A glutamate at the end of a helix, beside a patch of methionines and phenylalanines, marked the binding site on the target, a zinc ribbon domain-containing protein from Aminobacterium.

Target sequence: MKKVCQNCGMPLEDPSLLGSERNGSLSHDYCIYCYRNGAFEQPRITIDEMIEKCIPFMVAEGFDKEKARQMLSEFLPRLHRWRSH

Starting nanobody (VHH) sequence: EVQLLESGGGLVQAGDSLRLSCAASGRTDSILAMGWFRQAPGKEREFVAAIFTIVGDTYYADSVKGRFTISRDNAKNTVYLQMNSLKPEDTAIYYCAAAGNLSLKGIRKLTYYDYWGQGTQVTVSS

Predicted starting complex, target first:
Amino acid sequence: MKKVCQNCGMPLEDPSLLGSERNGSLSHDYCIYCYRNGAFEQPRITIDEMIEKCIPFMVAEGFDKEKARQMLSEFLPRLHRWRSH
Amino acid sequence: EVQLLESGGGLVQAGDSLRLSCAASGRTDSILAMGWFRQAPGKEREFVAAIFTIVGDTYYADSVKGRFTISRDNAKNTVYLQMNSLKPEDTAIYYCAAAGNLSLKGIRKLTYYDYWGQGTQVTVSS
Repeated sequence: MKKVCQNCGMPLEDPSLLGSERNGSLSHDYCIYCYRNGAFEQPRITIDEMIEKCIPFMVAEGFDKEKARQMLSEFLPRLHRWRSH
Repeated sequence: EVQLLESGGGLVQAGDSLRLSCAASGRTDSILAMGWFRQAPGKEREFVAAIFTIVGDTYYADSVKGRFTISRDNAKNTVYLQMNSLKPEDTAIYYCAAAGNLSLKGIRKLTYYDYWGQGTQVTVSS
């Protein structure tokens, strides 16, 4: 399976999109927009807020806004950051 | 991981219909898109049809529009390809594919799909 950011769902095939750990090494789980220096950029963001934040990127790719919301509402809860523990 | 198993292929006459099935097993909750590709003898694998599993939006190659219909049974994690008005040029091995991310511009491309079935042969005689 191709890797996706476990916070926002962005595909991580390009190494320039990977986030960073505190020691400067690349994150294997999170993108640069979500995770830098070993920490989440928005550690208190809710899943609903993340869904709304991701919608413009889906729309820019050509998805309908309401369908993008529906897809993200099913997809994001499957990611590690958002799974119930 | 995800395992995909195609069925329903066979030998038919031009003008006939055939229905392919692709059953998904394993981590099926990771699947966000499923599709069908085909490879005729001596040709490269080409896009046939795809569906986004959550919203049900469908996409088709121009060569099959109006003749083929992709559908999904979410309860069974199974995708179908109804092929009507079959032509000899539809002869190919048909492959099921699945992807674990969302990409509209990628849905027609081979590289978008993470998992592939073994394929099922469809032969249409004139």

Every structure, gain, loss and tie described here was computed, not measured. Numbering runs sequentially along each chain, and residues are the binder's unless assigned to the target.

At the start, CDR2 covered target Phe63, Lys67 and Met71, CDR1 met target Phe75 and Arg78, and CDR3 stretched from target Glu61 to the target's N-terminus.

## Round 1: Tyr112

With p.Tyr112Trp in place, the binder was predicted to underperform the running best, still the starting design. Tyr112, in CDR3, had only grazed target Lys2, yet the variant could not be placed reliably on the target. The larger ring may have disturbed the loop's shape.

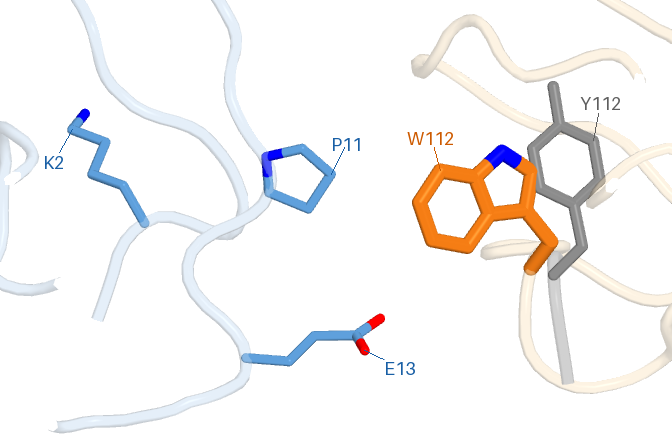
The p.Tyr112Trp substitution, old side chain gray and new orange, with target Lys2, Pro11 and Glu13 in blue. These views use one predicted model apiece and draw its polar contacts as dashes; some don't hold up in repeat predictions, and the text doesn't count them.

## Round 2: Val55 and Asn101

Swapping in p.Val55Ile and p.Asn101Phe left the nanobody a stronger predicted binder. In CDR2, Ile55 kept valine's contacts with target Lys67, Gln70 and Met71. In CDR3, Asn101 had brushed target Lys2 and Val4, whereas Phe101 rested against target Lys2 and Pro11. An aromatic ring suits proline and the hydrocarbon stem of lysine, but neither substitution was tried alone, so the credit could not be divided. Both were carried forward.

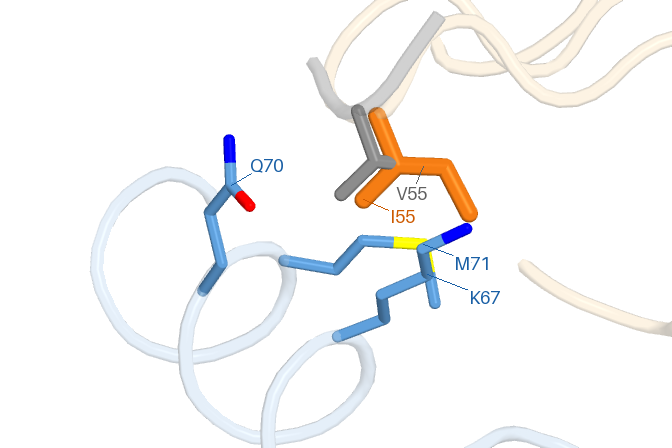
The p.Val55Ile substitution with target Lys67, Gln70 and Met71.

## Round 3: Ala99

The p.Ala99Ser variant was a weaker predicted binder than the running best. Ala99, in CDR3, had lightly touched target Met1, while serine made no lasting contact. A hydroxyl was perhaps unwelcome at the base of the loop.

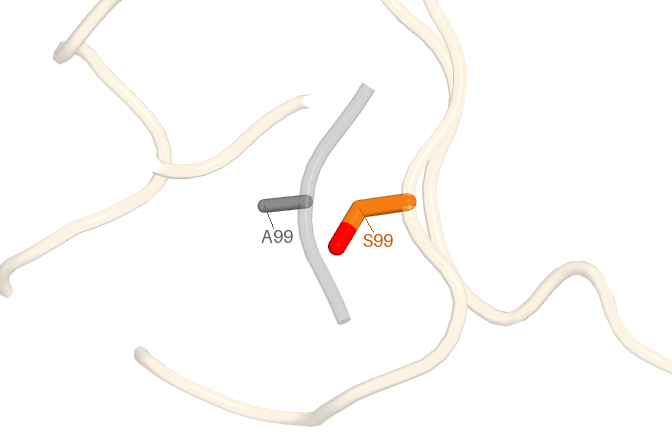
The p.Ala99Ser substitution, with no target residue near enough to draw.

## Round 4: Gly100

For this binder, p.Gly100Lys hindered predicted binding. Glycine had skimmed target Met1, Val4 and Phe75, and lysine kept only the faint contacts with the first and last. Ile55, Phe101 and Leu102 gained hydrophobic contacts, but Ile54 left target Met71, and target Lys2 lost both Phe101's packing and its hydrogen bond to the Thr111 backbone. The long side chain seemingly shifted the interface without gripping anything itself.

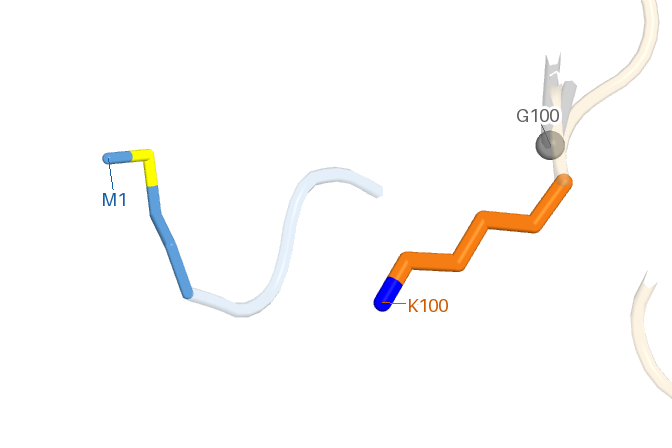
The p.Gly100Lys substitution with target Met1.

## Round 5: Ile31

With p.Ile31Thr in place, the binder matched the running best in the predictions. Isoleucine's glancing contact with target Arg78 disappeared, as did Asp114's packing against target Met1. This CDR1 side chain apparently contributed little, and the substitution was not kept.

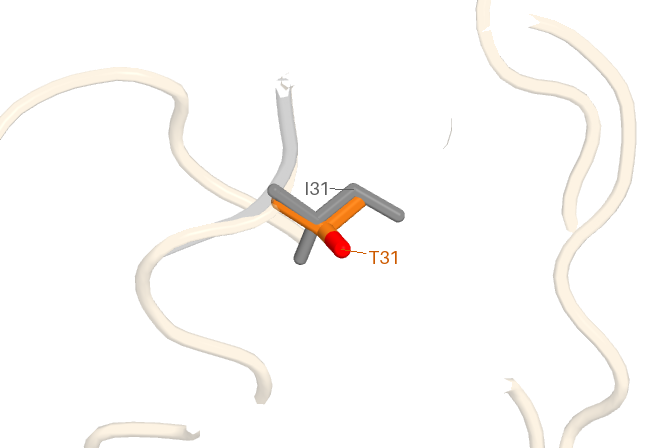
The p.Ile31Thr substitution, with no target residue within drawing range.

## Round 6: Tyr112

Swapping in p.Tyr112Trp, now alongside Ile55 and Phe101, left the nanobody a far weaker predicted binder. Tyrosine's slight contact with target Lys2 again gave way to an uncertain binding arrangement. So small a contact did not explain so large a loss.

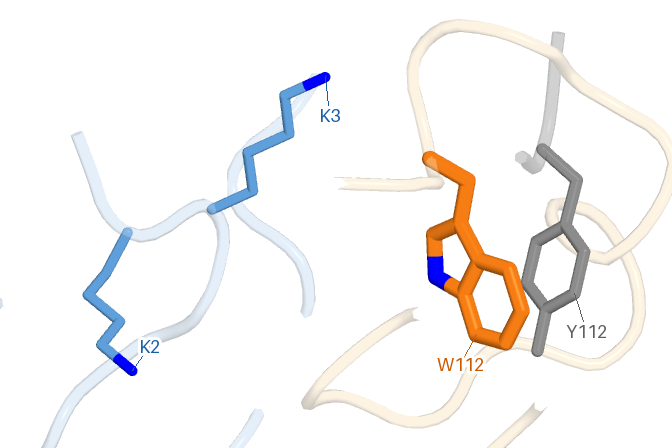
The p.Tyr112Trp substitution with target Lys2 and Lys3.

## Round 7: Thr111 and Tyr112

The variant carrying p.Thr111Ile and p.Tyr112Asp was predicted to bind far more weakly than the running best. Thr111 had formed a backbone hydrogen bond to target Lys2, which Tyr112 grazed, and no dependable complex emerged after the change. Aspartate might seem a natural partner for that lysine, but either substitution could have unsettled the loop.

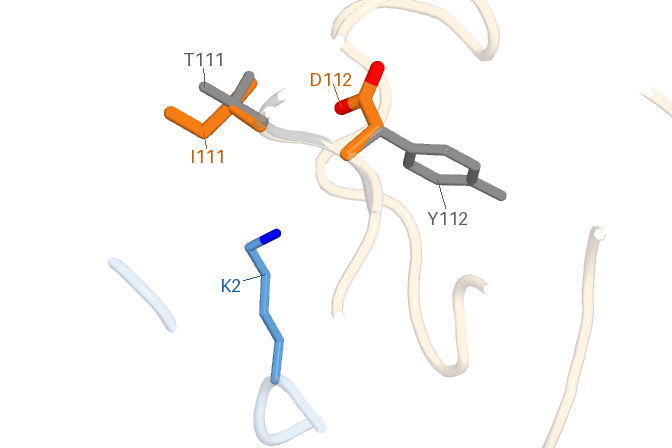
The p.Thr111Ile and p.Tyr112Asp substitutions, laid onto the earlier design's pose, with target Lys2.

## Round 8: Phe101

For this binder, p.Phe101Asp severely hindered predicted binding. The ring had lain against target Lys2 and Pro11, and with aspartate the binder's placement became uncertain. This suggested that nonpolar coverage mattered more here than a charge opposite to the lysine's.

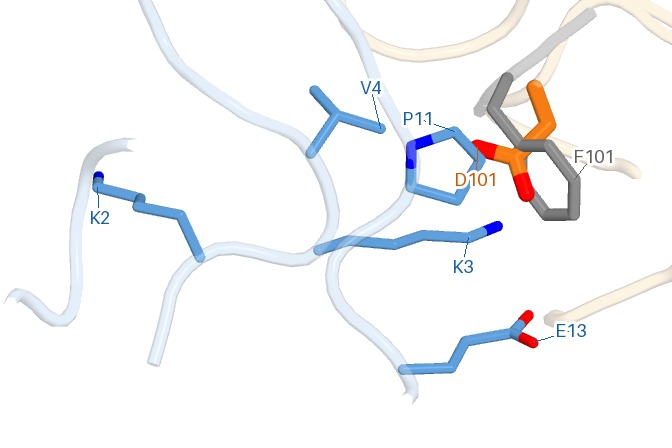
The p.Phe101Asp substitution with target Lys2, Lys3, Val4, Pro11 and Glu13.

## Round 9: Ser103

With p.Ser103Ala in place, the binder was predicted to fall far short of the running best. Ser103, in CDR3, had hydrogen-bonded to target Glu61, and the alanine variant yielded no trustworthy complex. Since alanine lacks only the hydroxyl, that bond was probably an important anchor.

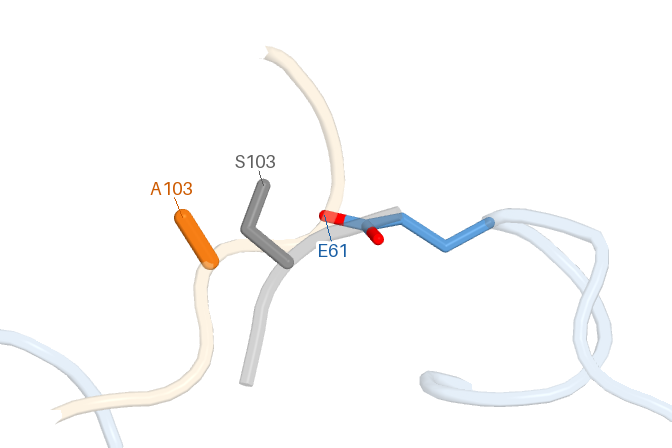
The p.Ser103Ala substitution, laid onto the earlier design's pose, with target Glu61.

## Round 10: Gly106

Swapping in p.Gly106Lys left the nanobody a stronger predicted binder. Glycine had made no consistent contact, and lysine just reached target Glu61. Leu102 gained packing against target Phe63 and Phe75, and Ser103 against target Glu61. In exchange, Ile54 left target Gln70, and backbone hydrogen bonds from Asp29 to target Arg78 and from Leu104 to target Glu61 were lost. Charge attraction or a less flexible CDR3 could explain the gain, although no salt bridge formed. Lys106 was carried forward.

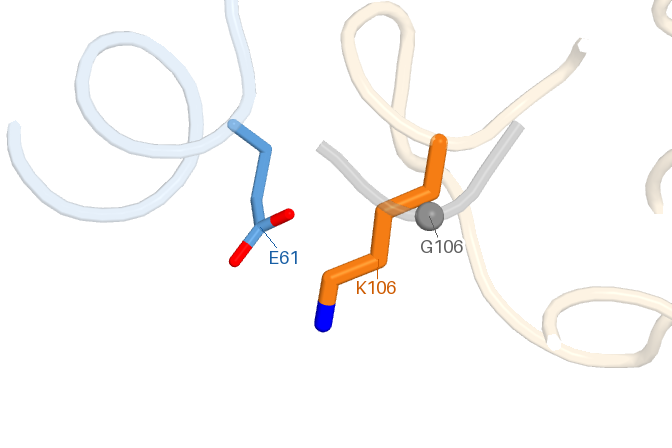
The p.Gly106Lys substitution with target Glu61.

## Round 11: Lys105

The p.Lys105Arg variant was about equal to the running best in predicted binding. Arginine preserved lysine's packing and backbone hydrogen bond with target Glu61 and added a salt bridge to it. However, the hydrogen bond to the backbone of target Ala60 vanished, as did Ser30's contact with target Met1. Gains and losses plausibly cancelled, and Lys105 stayed.

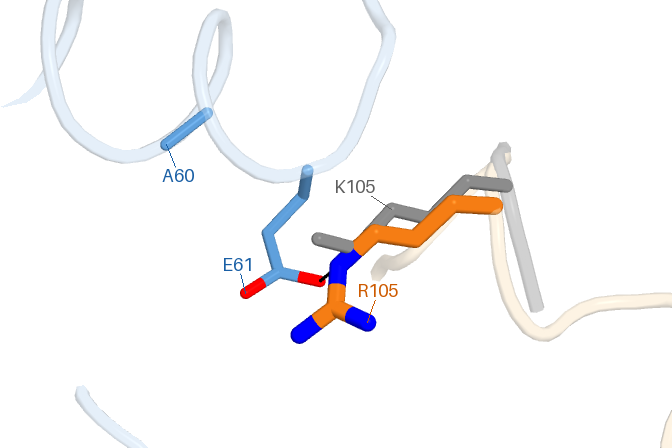
The p.Lys105Arg substitution with target Ala60 and Glu61.

## Round 12: Leu32

For this binder, p.Leu32Asp greatly hindered predicted binding. Like leucine, aspartate at this CDR1 position sat against target Phe75, though Ser30 lost target Met1. A preserved contact can still be costly: pressing a carboxylate against a nonpolar ring likely stripped away its water without compensation.

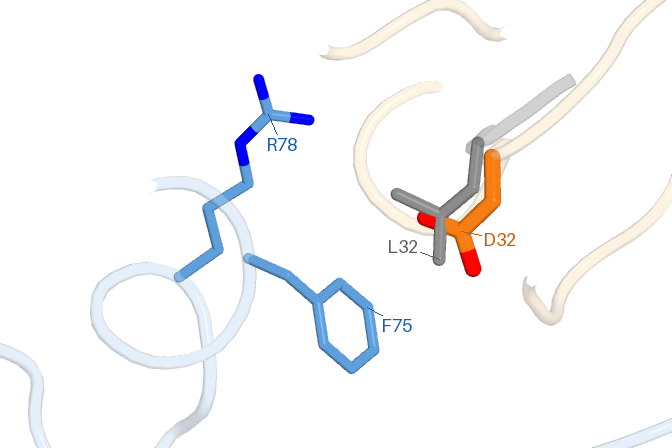
The p.Leu32Asp substitution with target Phe75 and Arg78.

## Round 13: Tyr115

With p.Tyr115Leu in place, the binder was predicted to outperform the running best. Tyrosine, at the end of CDR3, had leaned on target Met1 and hydrogen-bonded to its backbone, while leucine scarcely reached it. Ser30 also left that methionine, but Asp29 regained its backbone hydrogen bond to target Arg78. The local contacts did not explain the gain, though a smaller side chain may have let the binder settle differently. Leu115 was carried forward.

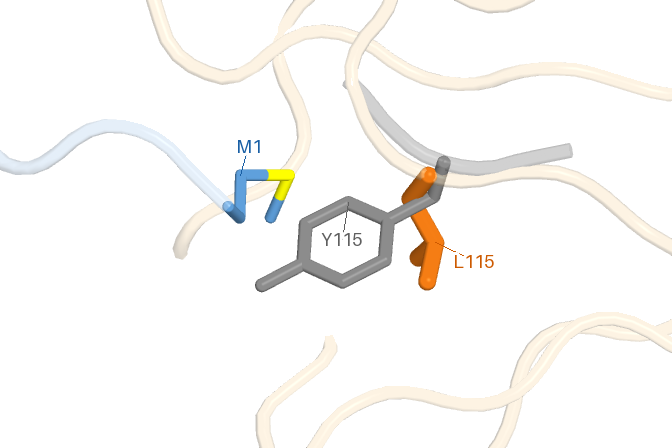
The p.Tyr115Leu substitution with target Met1.

## Round 14: Lys105

Swapping in p.Lys105Arg, now alongside Leu115, left predicted binding about the same. Arginine again traded the hydrogen bond to target Ala60 for a salt bridge with target Glu61, apparently an even exchange. Lysine was retained.

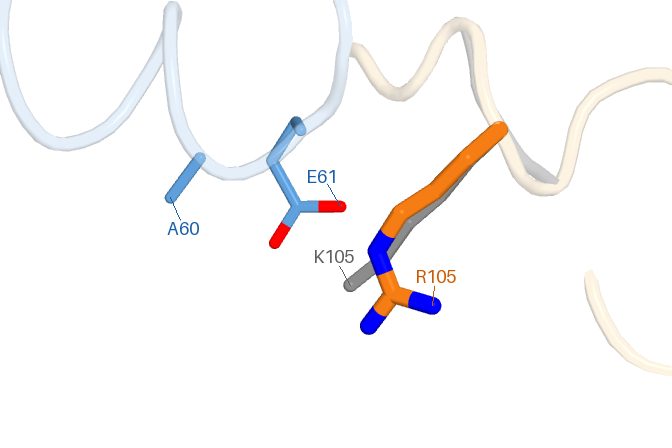
The p.Lys105Arg substitution beside target Ala60 and Glu61.

## Round 15: Leu32 and Lys105

The variant carrying p.Leu32Phe and p.Lys105Arg was a weaker predicted binder than the running best. Phe32 kept leucine's contact with target Phe75 and Arg105 made its usual exchange, but Ile54 lost target Met71. Because arginine alone had been neutral, the bulkier residue at position 32 was the likelier cause.

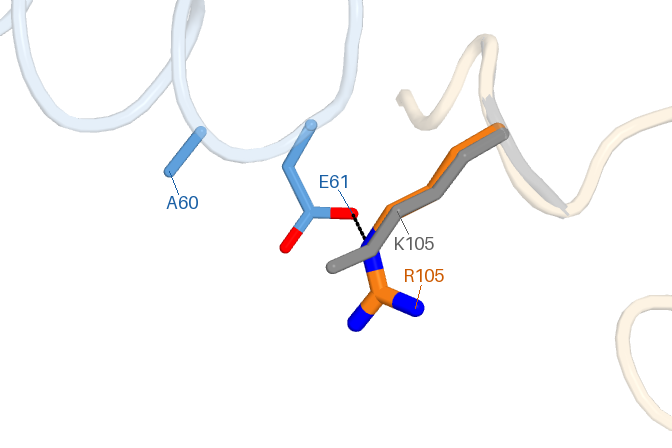
The p.Lys105Arg substitution near target Ala60 and Glu61.

## Round 16: Gly100

For this binder, p.Gly100Tyr hindered predicted binding. Where glycine had brushed target Met1 and Val4, tyrosine lay against target Lys3. Ile54 gained target Phe75 and Arg78, but Asp114 lost its packing against target Met1 and its hydrogen bond to the backbone of target Lys2. As with lysine, added bulk seemed to loosen CDR3's hold on the target's N-terminus.

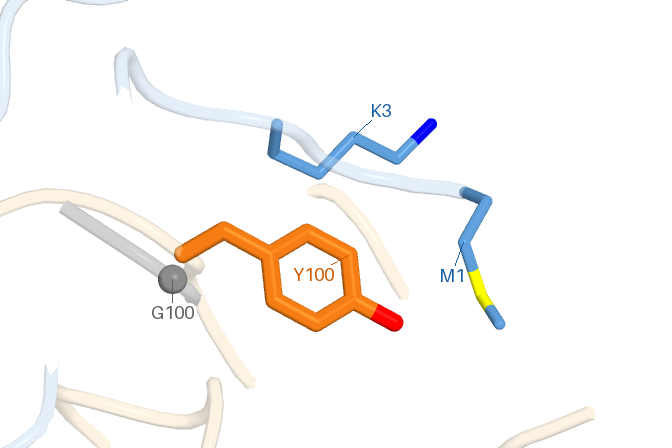
The p.Gly100Tyr substitution with target Met1 and Lys3.

## Round 17: Leu32

With p.Leu32Gly in place, the binder was predicted to underperform the running best. Position 32 lost its contact with target Phe75. Although Ile54 picked up target Phe75 and Arg78, Asp29 lost its hydrogen bond to that arginine, and Arg27 approached the like charge of target Arg83. Leucine probably both covered the ring and helped position CDR1.

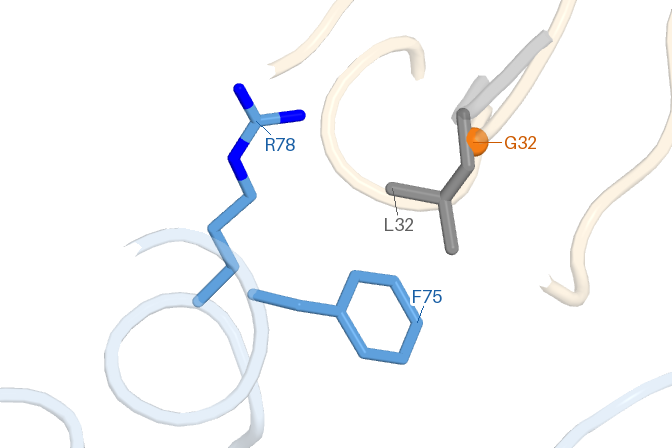
The p.Leu32Gly substitution with target Phe75 and Arg78.

## The resulting design

The best design overall came from round 13 and combined p.Val55Ile, p.Asn101Phe, p.Gly106Lys and p.Tyr115Leu. It was predicted to bind far better than the start, with moderate confidence in the modelled interface.

Final sequence: EVQLLESGGGLVQAGDSLRLSCAASGRTDSILAMGWFRQAPGKEREFVAAIFTIIGDTYYADSVKGRFTISRDNAKNTVYLQMNSLKPEDTAIYYCAAAGFLSLKKIRKLTYYDLWGQGTQVTVSS

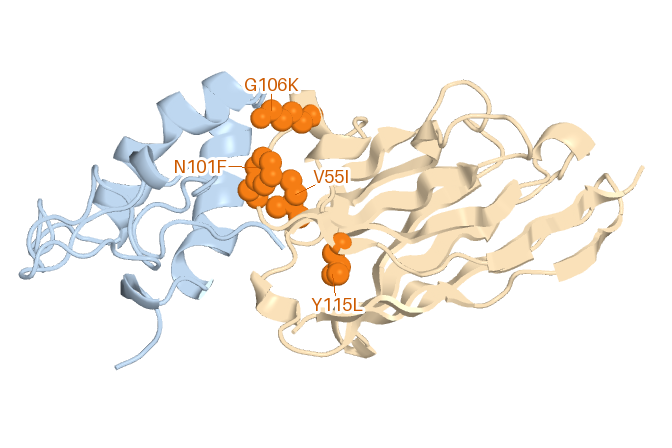
The final complex, with the target pale blue, the binder pale orange and the side chains that differ from the start as orange spheres.

The predictions favored hydrophobic side chains over the target's methionines and phenylalanines: Phe52, Ile54, Ile55 and Leu102 around target Met71, and a medium-sized Leu32 against target Phe75. They also favored an aromatic Phe101 against target Pro11. Target Glu61 was best served by the Ser103 hydroxyl, backbone bonds from positions 104 and 105, lysine or arginine at 105, and Lys106 nearby. At the edges, Asp29 and Asp57 paired with target Arg83 and Lys67, respectively, while Asp114 held the target's N-terminus, with leucine preferred to tyrosine at 115.

The predictions argued against aspartate at binder positions 32 or 101, phenylalanine or glycine at 32, serine at 99, bulk at 100, and loss of the hydroxyl at 103. They also favored leaving Thr111 and Tyr112 alone, however little the tyrosine appeared to touch the target.